User: A lone tyrosine sits among the aliphatic side chains and histidines of this site, on the peptidoglycan binding-like domain-containing protein from the Pseudomonas syringae group.

The target sequence is: MLATNLPSVSWFQQQLARLGWSTPQTGELDTATRQVIAAFQMHYRPARFYGEPDTQSAAILQVLNHLK

The starting minibinder is: DAELARALEAAIASFPDGPGRPALVRLIRRAYRRYILGDESISDAELDAEFLALLREHRDRALSDPAFAGALRFAKEFMQLARRYRERRRRAAQ

This is the structural model for those sequences.
Amino acid sequence: MLATNLPSVSWFQQQLARLGWSTPQTGELDTATRQVIAAFQMHYRPARFYGEPDTQSAAILQVLNHLK
Amino acid sequence: DAELARALEAAIASFPDGPGRPALVRLIRRAYRRYILGDESISDAELDAEFLALLREHRDRALSDPAFAGALRFAKEFMQLARRYRERRRRAAQ
């Protein structure tokens, strides 16, 4: 088991959907999920929007969902 | 709230280096103090003025640097949501 700072794909799909960024709720990093992550990243950090989960995207999601 | 504070600092930590970053980080932290921690010595007018001044002073970077523009969008959304969050909590306590 590897230690990681990164939440699961399922977590990302859930947090994006809660914030209004609809994704499939599959637990898999499928094409549709990658597209939504990239759009989210283009909105808040456009220089690095590869559609991959990362710790900054997770932190932004946590802040916004906590407050909404 | 320790969880929100940790997430906020993590989001700030990846803001792009360069002109305007220190002012932006200070603004976000002051907004957190007002809206989340209840520091009434900081007013809405002060925070609004700080954001406008930052945009005016760093307009060229805001228009030409996508990473900086993204950080500005986060700061604006954070302040709007934090203000509404405080208002909801105040009403729920009535």

How do they meet?

Advisor: Binder helices 1 and 4 lie against that tyrosine, Y44, and the target helix running from T55 to L67. All structures and binding effects here are a model's predictions, plausible perhaps, but unmeasured.

User: What does the binder mutation F74M do?

Advisor: It scores level with the starting design, which stays. On helix 4, F74 touches target Y44, I60, V63 and L64. Methionine keeps only Y44 and V63, so this hydrophobic patch seems not to require a ring.

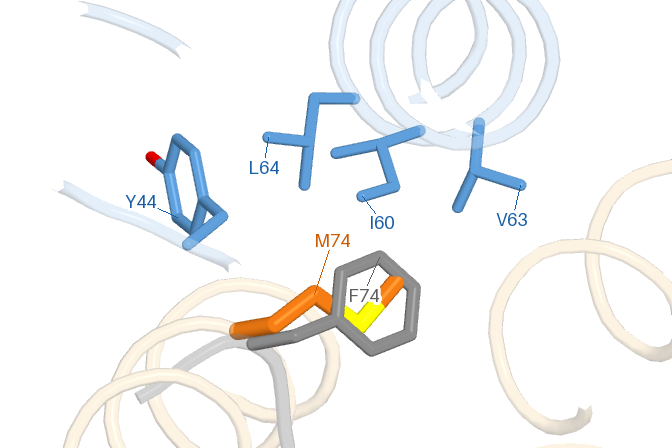
F74M beside target Y44, I60, V63 and L64, with the old side chain gray, the new one orange and target residues blue. In every panel, a dashed line is a polar contact in that particular model; some don't hold up in repeat predictions, and the text doesn't count them.

User: And L81Q?

Advisor: Predicted binding is about unchanged, so L81 stays. This helix 4 leucine rests on target L64 and L67. The more polar glutamine holds only L67, and binder Y85 loses target H66, yet neither loss seems costly.

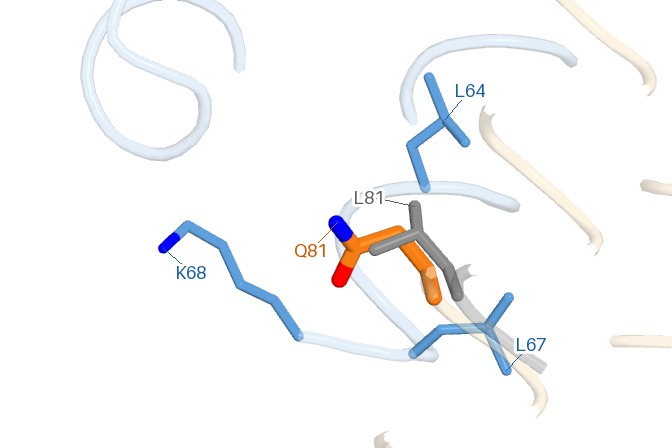
L81Q with target L64, L67 and K68.

User: What about R73Y?

Advisor: It is predicted to diminish binding. R73, on helix 4, lies against target H43 and hydrogen-bonds to its backbone. The tyrosine variant cannot be placed reliably, perhaps because a rigid ring cannot reproduce arginine's reach.

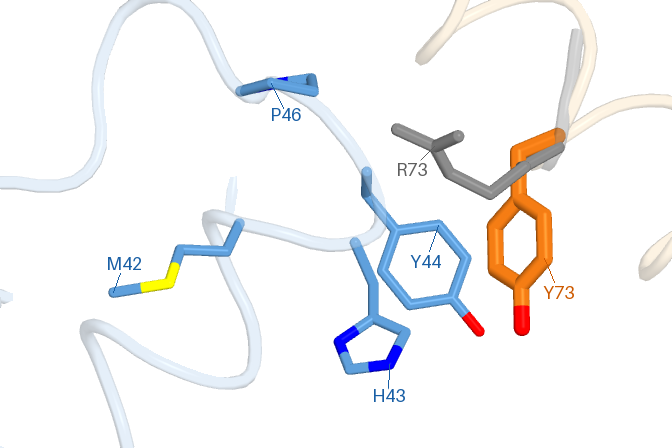
R73Y near target M42, H43, Y44 and P46.

User: How does A11K fare?

Advisor: The modelled interaction gets weaker. A11, on helix 1, sits against target A59. With lysine the binding arrangement becomes uncertain, suggesting little room for a long, charged chain.

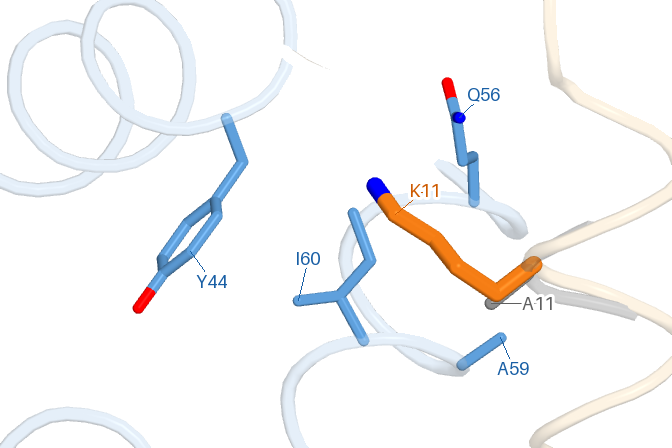
A11K laid onto the earlier design's pose, with target Y44, Q56, A59 and I60.

User: And F74L?

Advisor: It scores above the starting design and becomes the best design so far. Leucine gives up target V63 but retains Y44, I60 and L64, while binder L81 gains target K68. Its compact, branched shape may fit better than either phenylalanine or methionine.

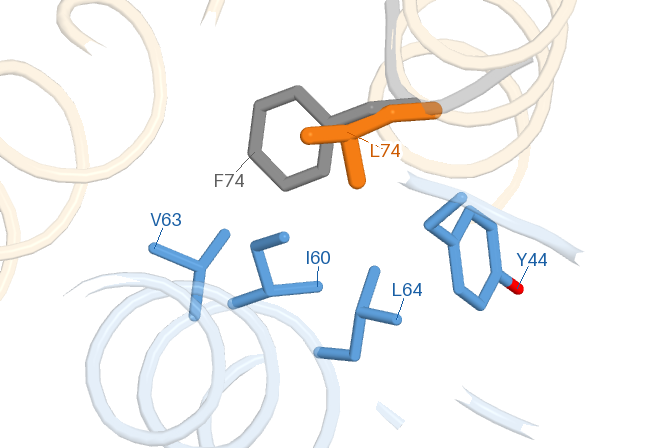
F74L among target Y44, I60, V63 and L64.

User: What happens with L8E?

Advisor: It scores far below the F74L design. L8, on helix 1, covers target V63, and glutamate leaves no dependable pose. Burying a charge against valine is probably expensive.

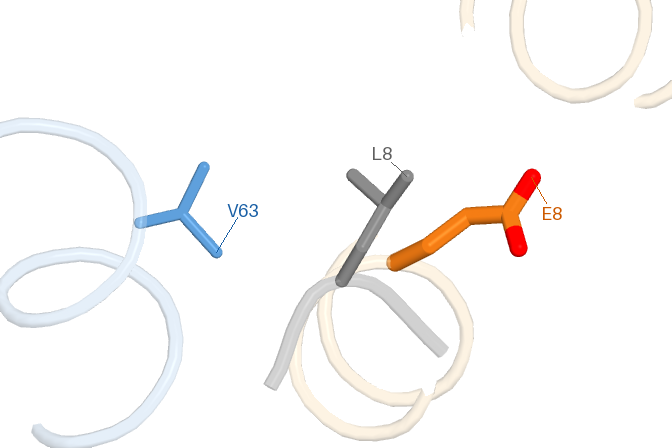
L8E beside target V63.

User: And R88E?

Advisor: This is predicted to diminish binding. R88, on helix 4, hydrogen-bonds to the backbone of target L67 and K68. Glutamate cannot donate such bonds and finds no lasting contact. Binder L81 also loses K68, and a new hydrogen bond from binder E77 to target Y44 apparently fails to compensate.

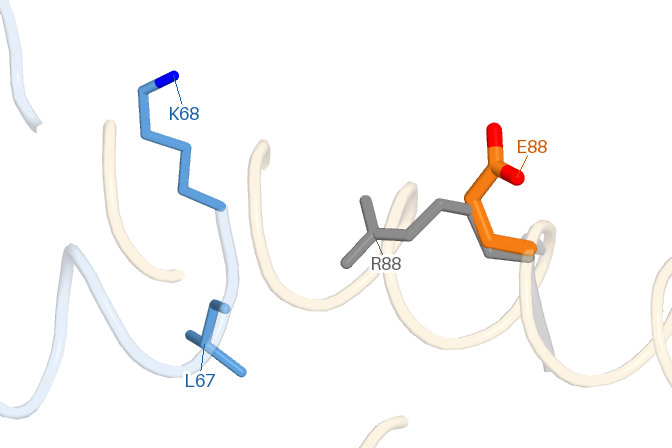
R88E with target L67 and K68.

User: What does A11R do?

Advisor: The modelled interaction gets much weaker. In the best design so far, A11 nestles against target A59 and I60. Arginine, like lysine, leaves the pose unresolved, pointing to crowding, buried charge or both.

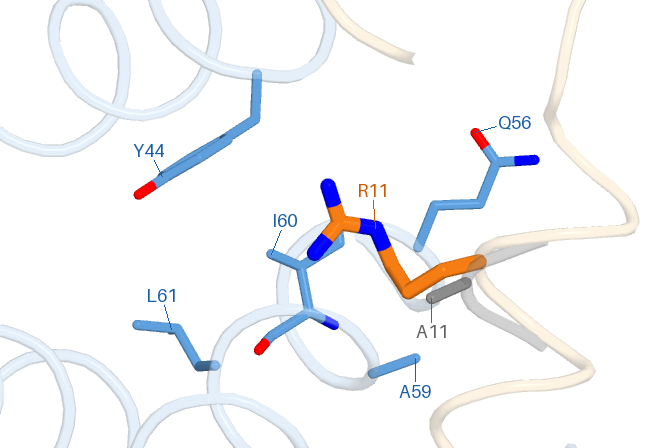
A11R laid onto the earlier design's pose, with target Y44, Q56, A59, I60 and L61.

User: How about L4N?

Advisor: It is predicted to diminish binding sharply. L4, early in helix 1, contacts target V63 and H66. The asparagine variant has no trustworthy placement; a small polar amide presumably makes poor cover for this surface.

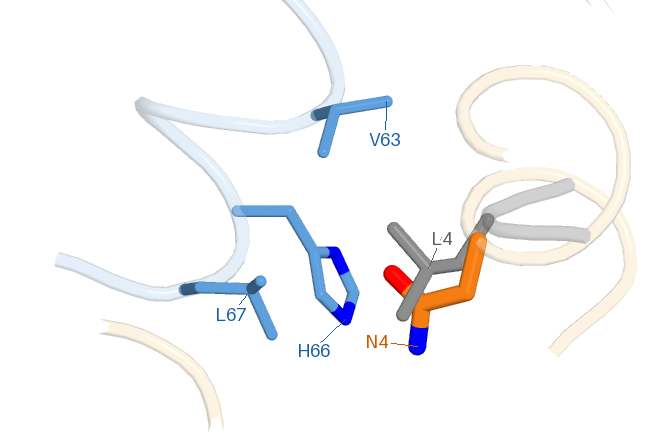
L4N laid onto the earlier design's pose, with target V63, H66 and L67.

User: And A7F?

Advisor: It scores below the best design so far. Both alanine and phenylalanine touch target Q62 from helix 1. The extra bulk finds no new partner, though the contacts leave the decline unexplained.

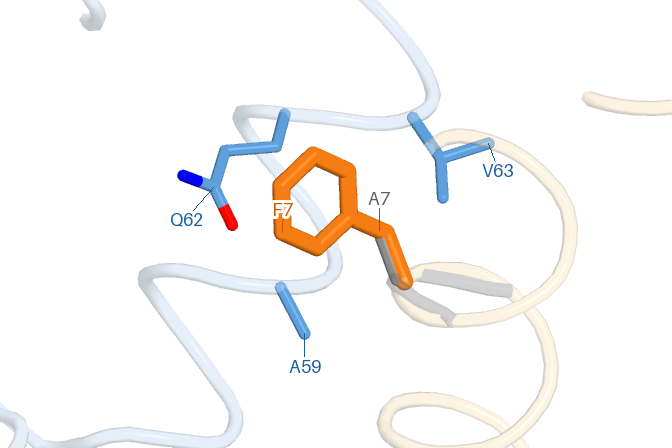
A7F near target A59, Q62 and V63.

User: What about P66N?

Advisor: The modelled interaction holds steady, and P66 stays. Asparagine meets target loop residue P46 just as proline does, so this helix 4 position appears tolerant.

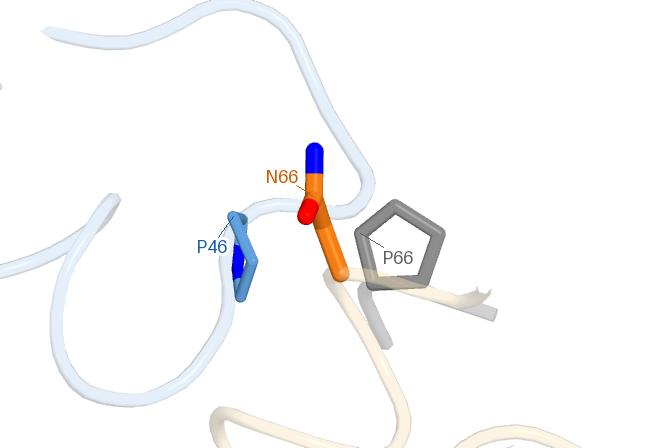
P66N beside target P46.

User: How does R73H turn out?

Advisor: Predicted binding diminishes. Arginine's hold on target H43 gives way to an uncertain pose, as with tyrosine. Both rings probably lack the length and flexibility to preserve that backbone hydrogen bond.

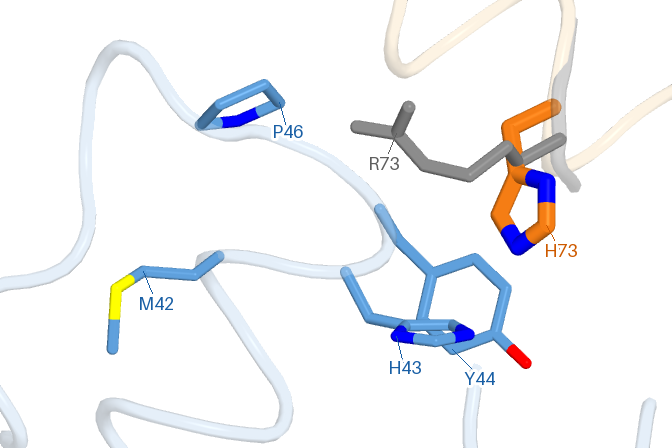
R73H near target M42, H43, Y44 and P46.

User: And A10I?

Advisor: It is predicted to boost binding and joins F74L in the best design so far. A10, on helix 1, only grazes target Q56 and A59. Isoleucine settles against T55 and A59, and both its backbone and binder S14 hydrogen-bond to Q56. The larger hydrophobic side chain plausibly fills unused space.

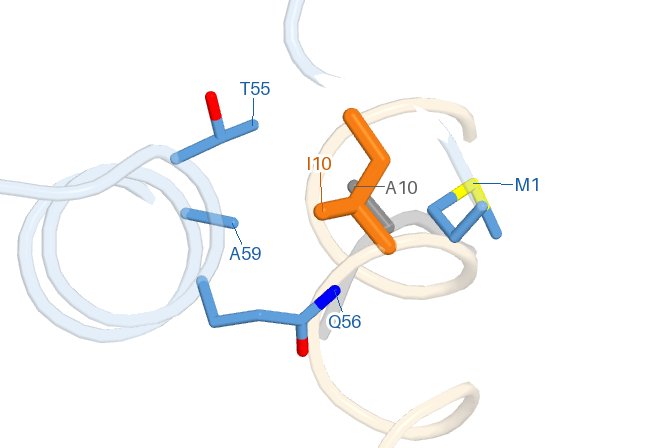
A10I with target M1, T55, Q56 and A59.

User: What does I28T do?

Advisor: The modelled interaction gets stronger, so this step is carried forward. Neither residue makes a persistent target contact from helix 2. Binder S14 gains target R45, while I10 and S14 lose their hydrogen bonds to Q56. The contacts do not explain the gain, which may reflect a shift within the binder.

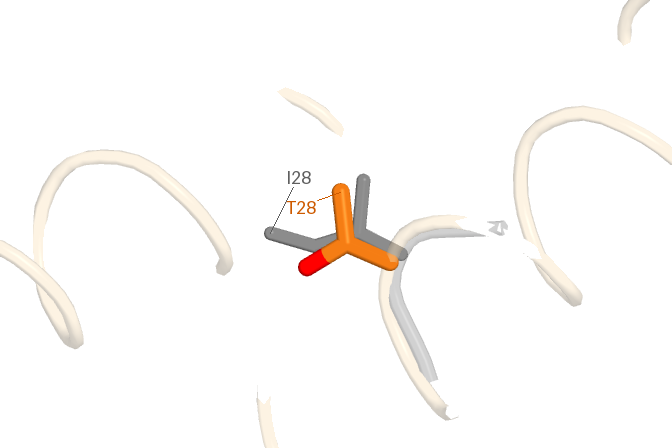
I28T, with no target residue close enough to be drawn.

User: And E77K?

Advisor: It scores above the best design so far and is kept. On helix 4, glutamate touches target L64, whereas lysine spans L64 and Y44. Binder A67 also picks up target A47. Lysine's longer hydrocarbon stem may be what helps, since no salt bridge appears.

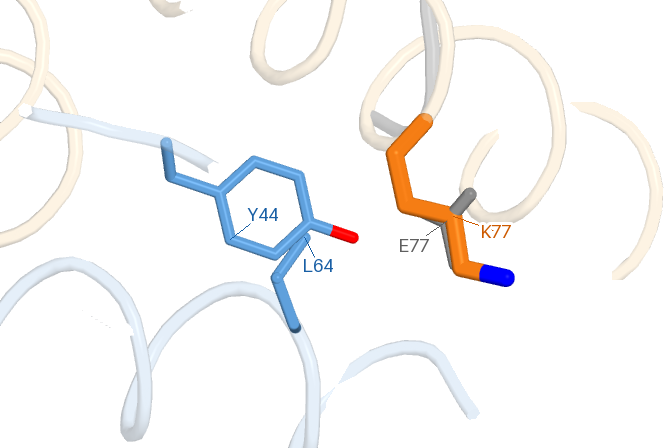
E77K beside target Y44 and L64.

User: What about L8Y?

Advisor: It is predicted to diminish binding greatly. Leucine's contact with target V63 gives way to an unsettled pose. Since glutamate also fares badly, the position seems to need both leucine's modest size and its nonpolar character.

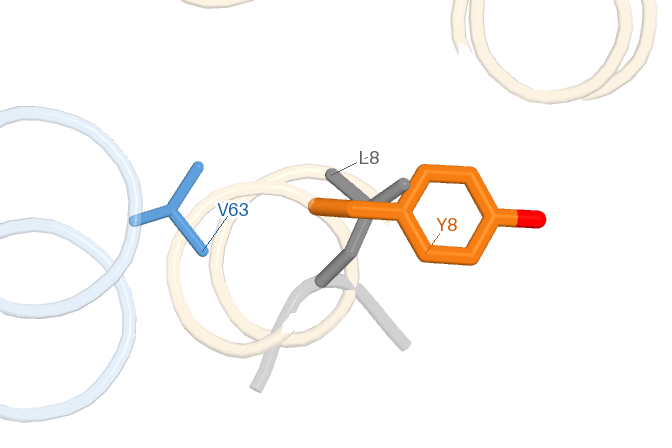
L8Y laid onto the earlier design's pose, with target V63.

User: Which design is best overall?

Advisor: The one carrying A10I/I28T/F74L/E77K, which scores far above the start and has a confidently predicted interface.

Its sequence is: DAELARALEIAIASFPDGPGRPALVRLTRRAYRRYILGDESISDAELDAEFLALLREHRDRALSDPAFAGALRLAKKFMQLARRYRERRRRAAQ

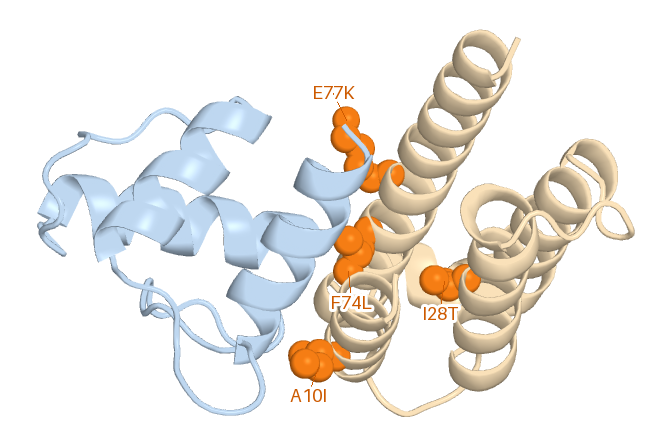
The whole final complex, target pale blue and binder pale orange, with side chains that differ from the start as orange spheres.

User: So what does this target want from a binder?

Advisor: The predictions favor aliphatic cover for its hydrophobic face: binder L4 and L8 over target V63, L74 against Y44, I60 and L64, and I10 beside T55 and A59. Binder K77 suits target Y44 and L64, while F78 and Y85, both untested, lie along target L67. At the edges, the predictions favor arginines at binder positions 73 and 88, bonding to the target backbone at H43 and at L67 and K68.

Binder positions 7 and 11 do best as alanine among the residues tried. Position 66 tolerates asparagine and 81 glutamine, and threonine is favored at 28 for unclear reasons. The changes to avoid are a small polar residue at 4, an acid or bulky ring at 8, a large ring at 7, long basic chains at 11, aromatic rings at 73 and an acid at 88.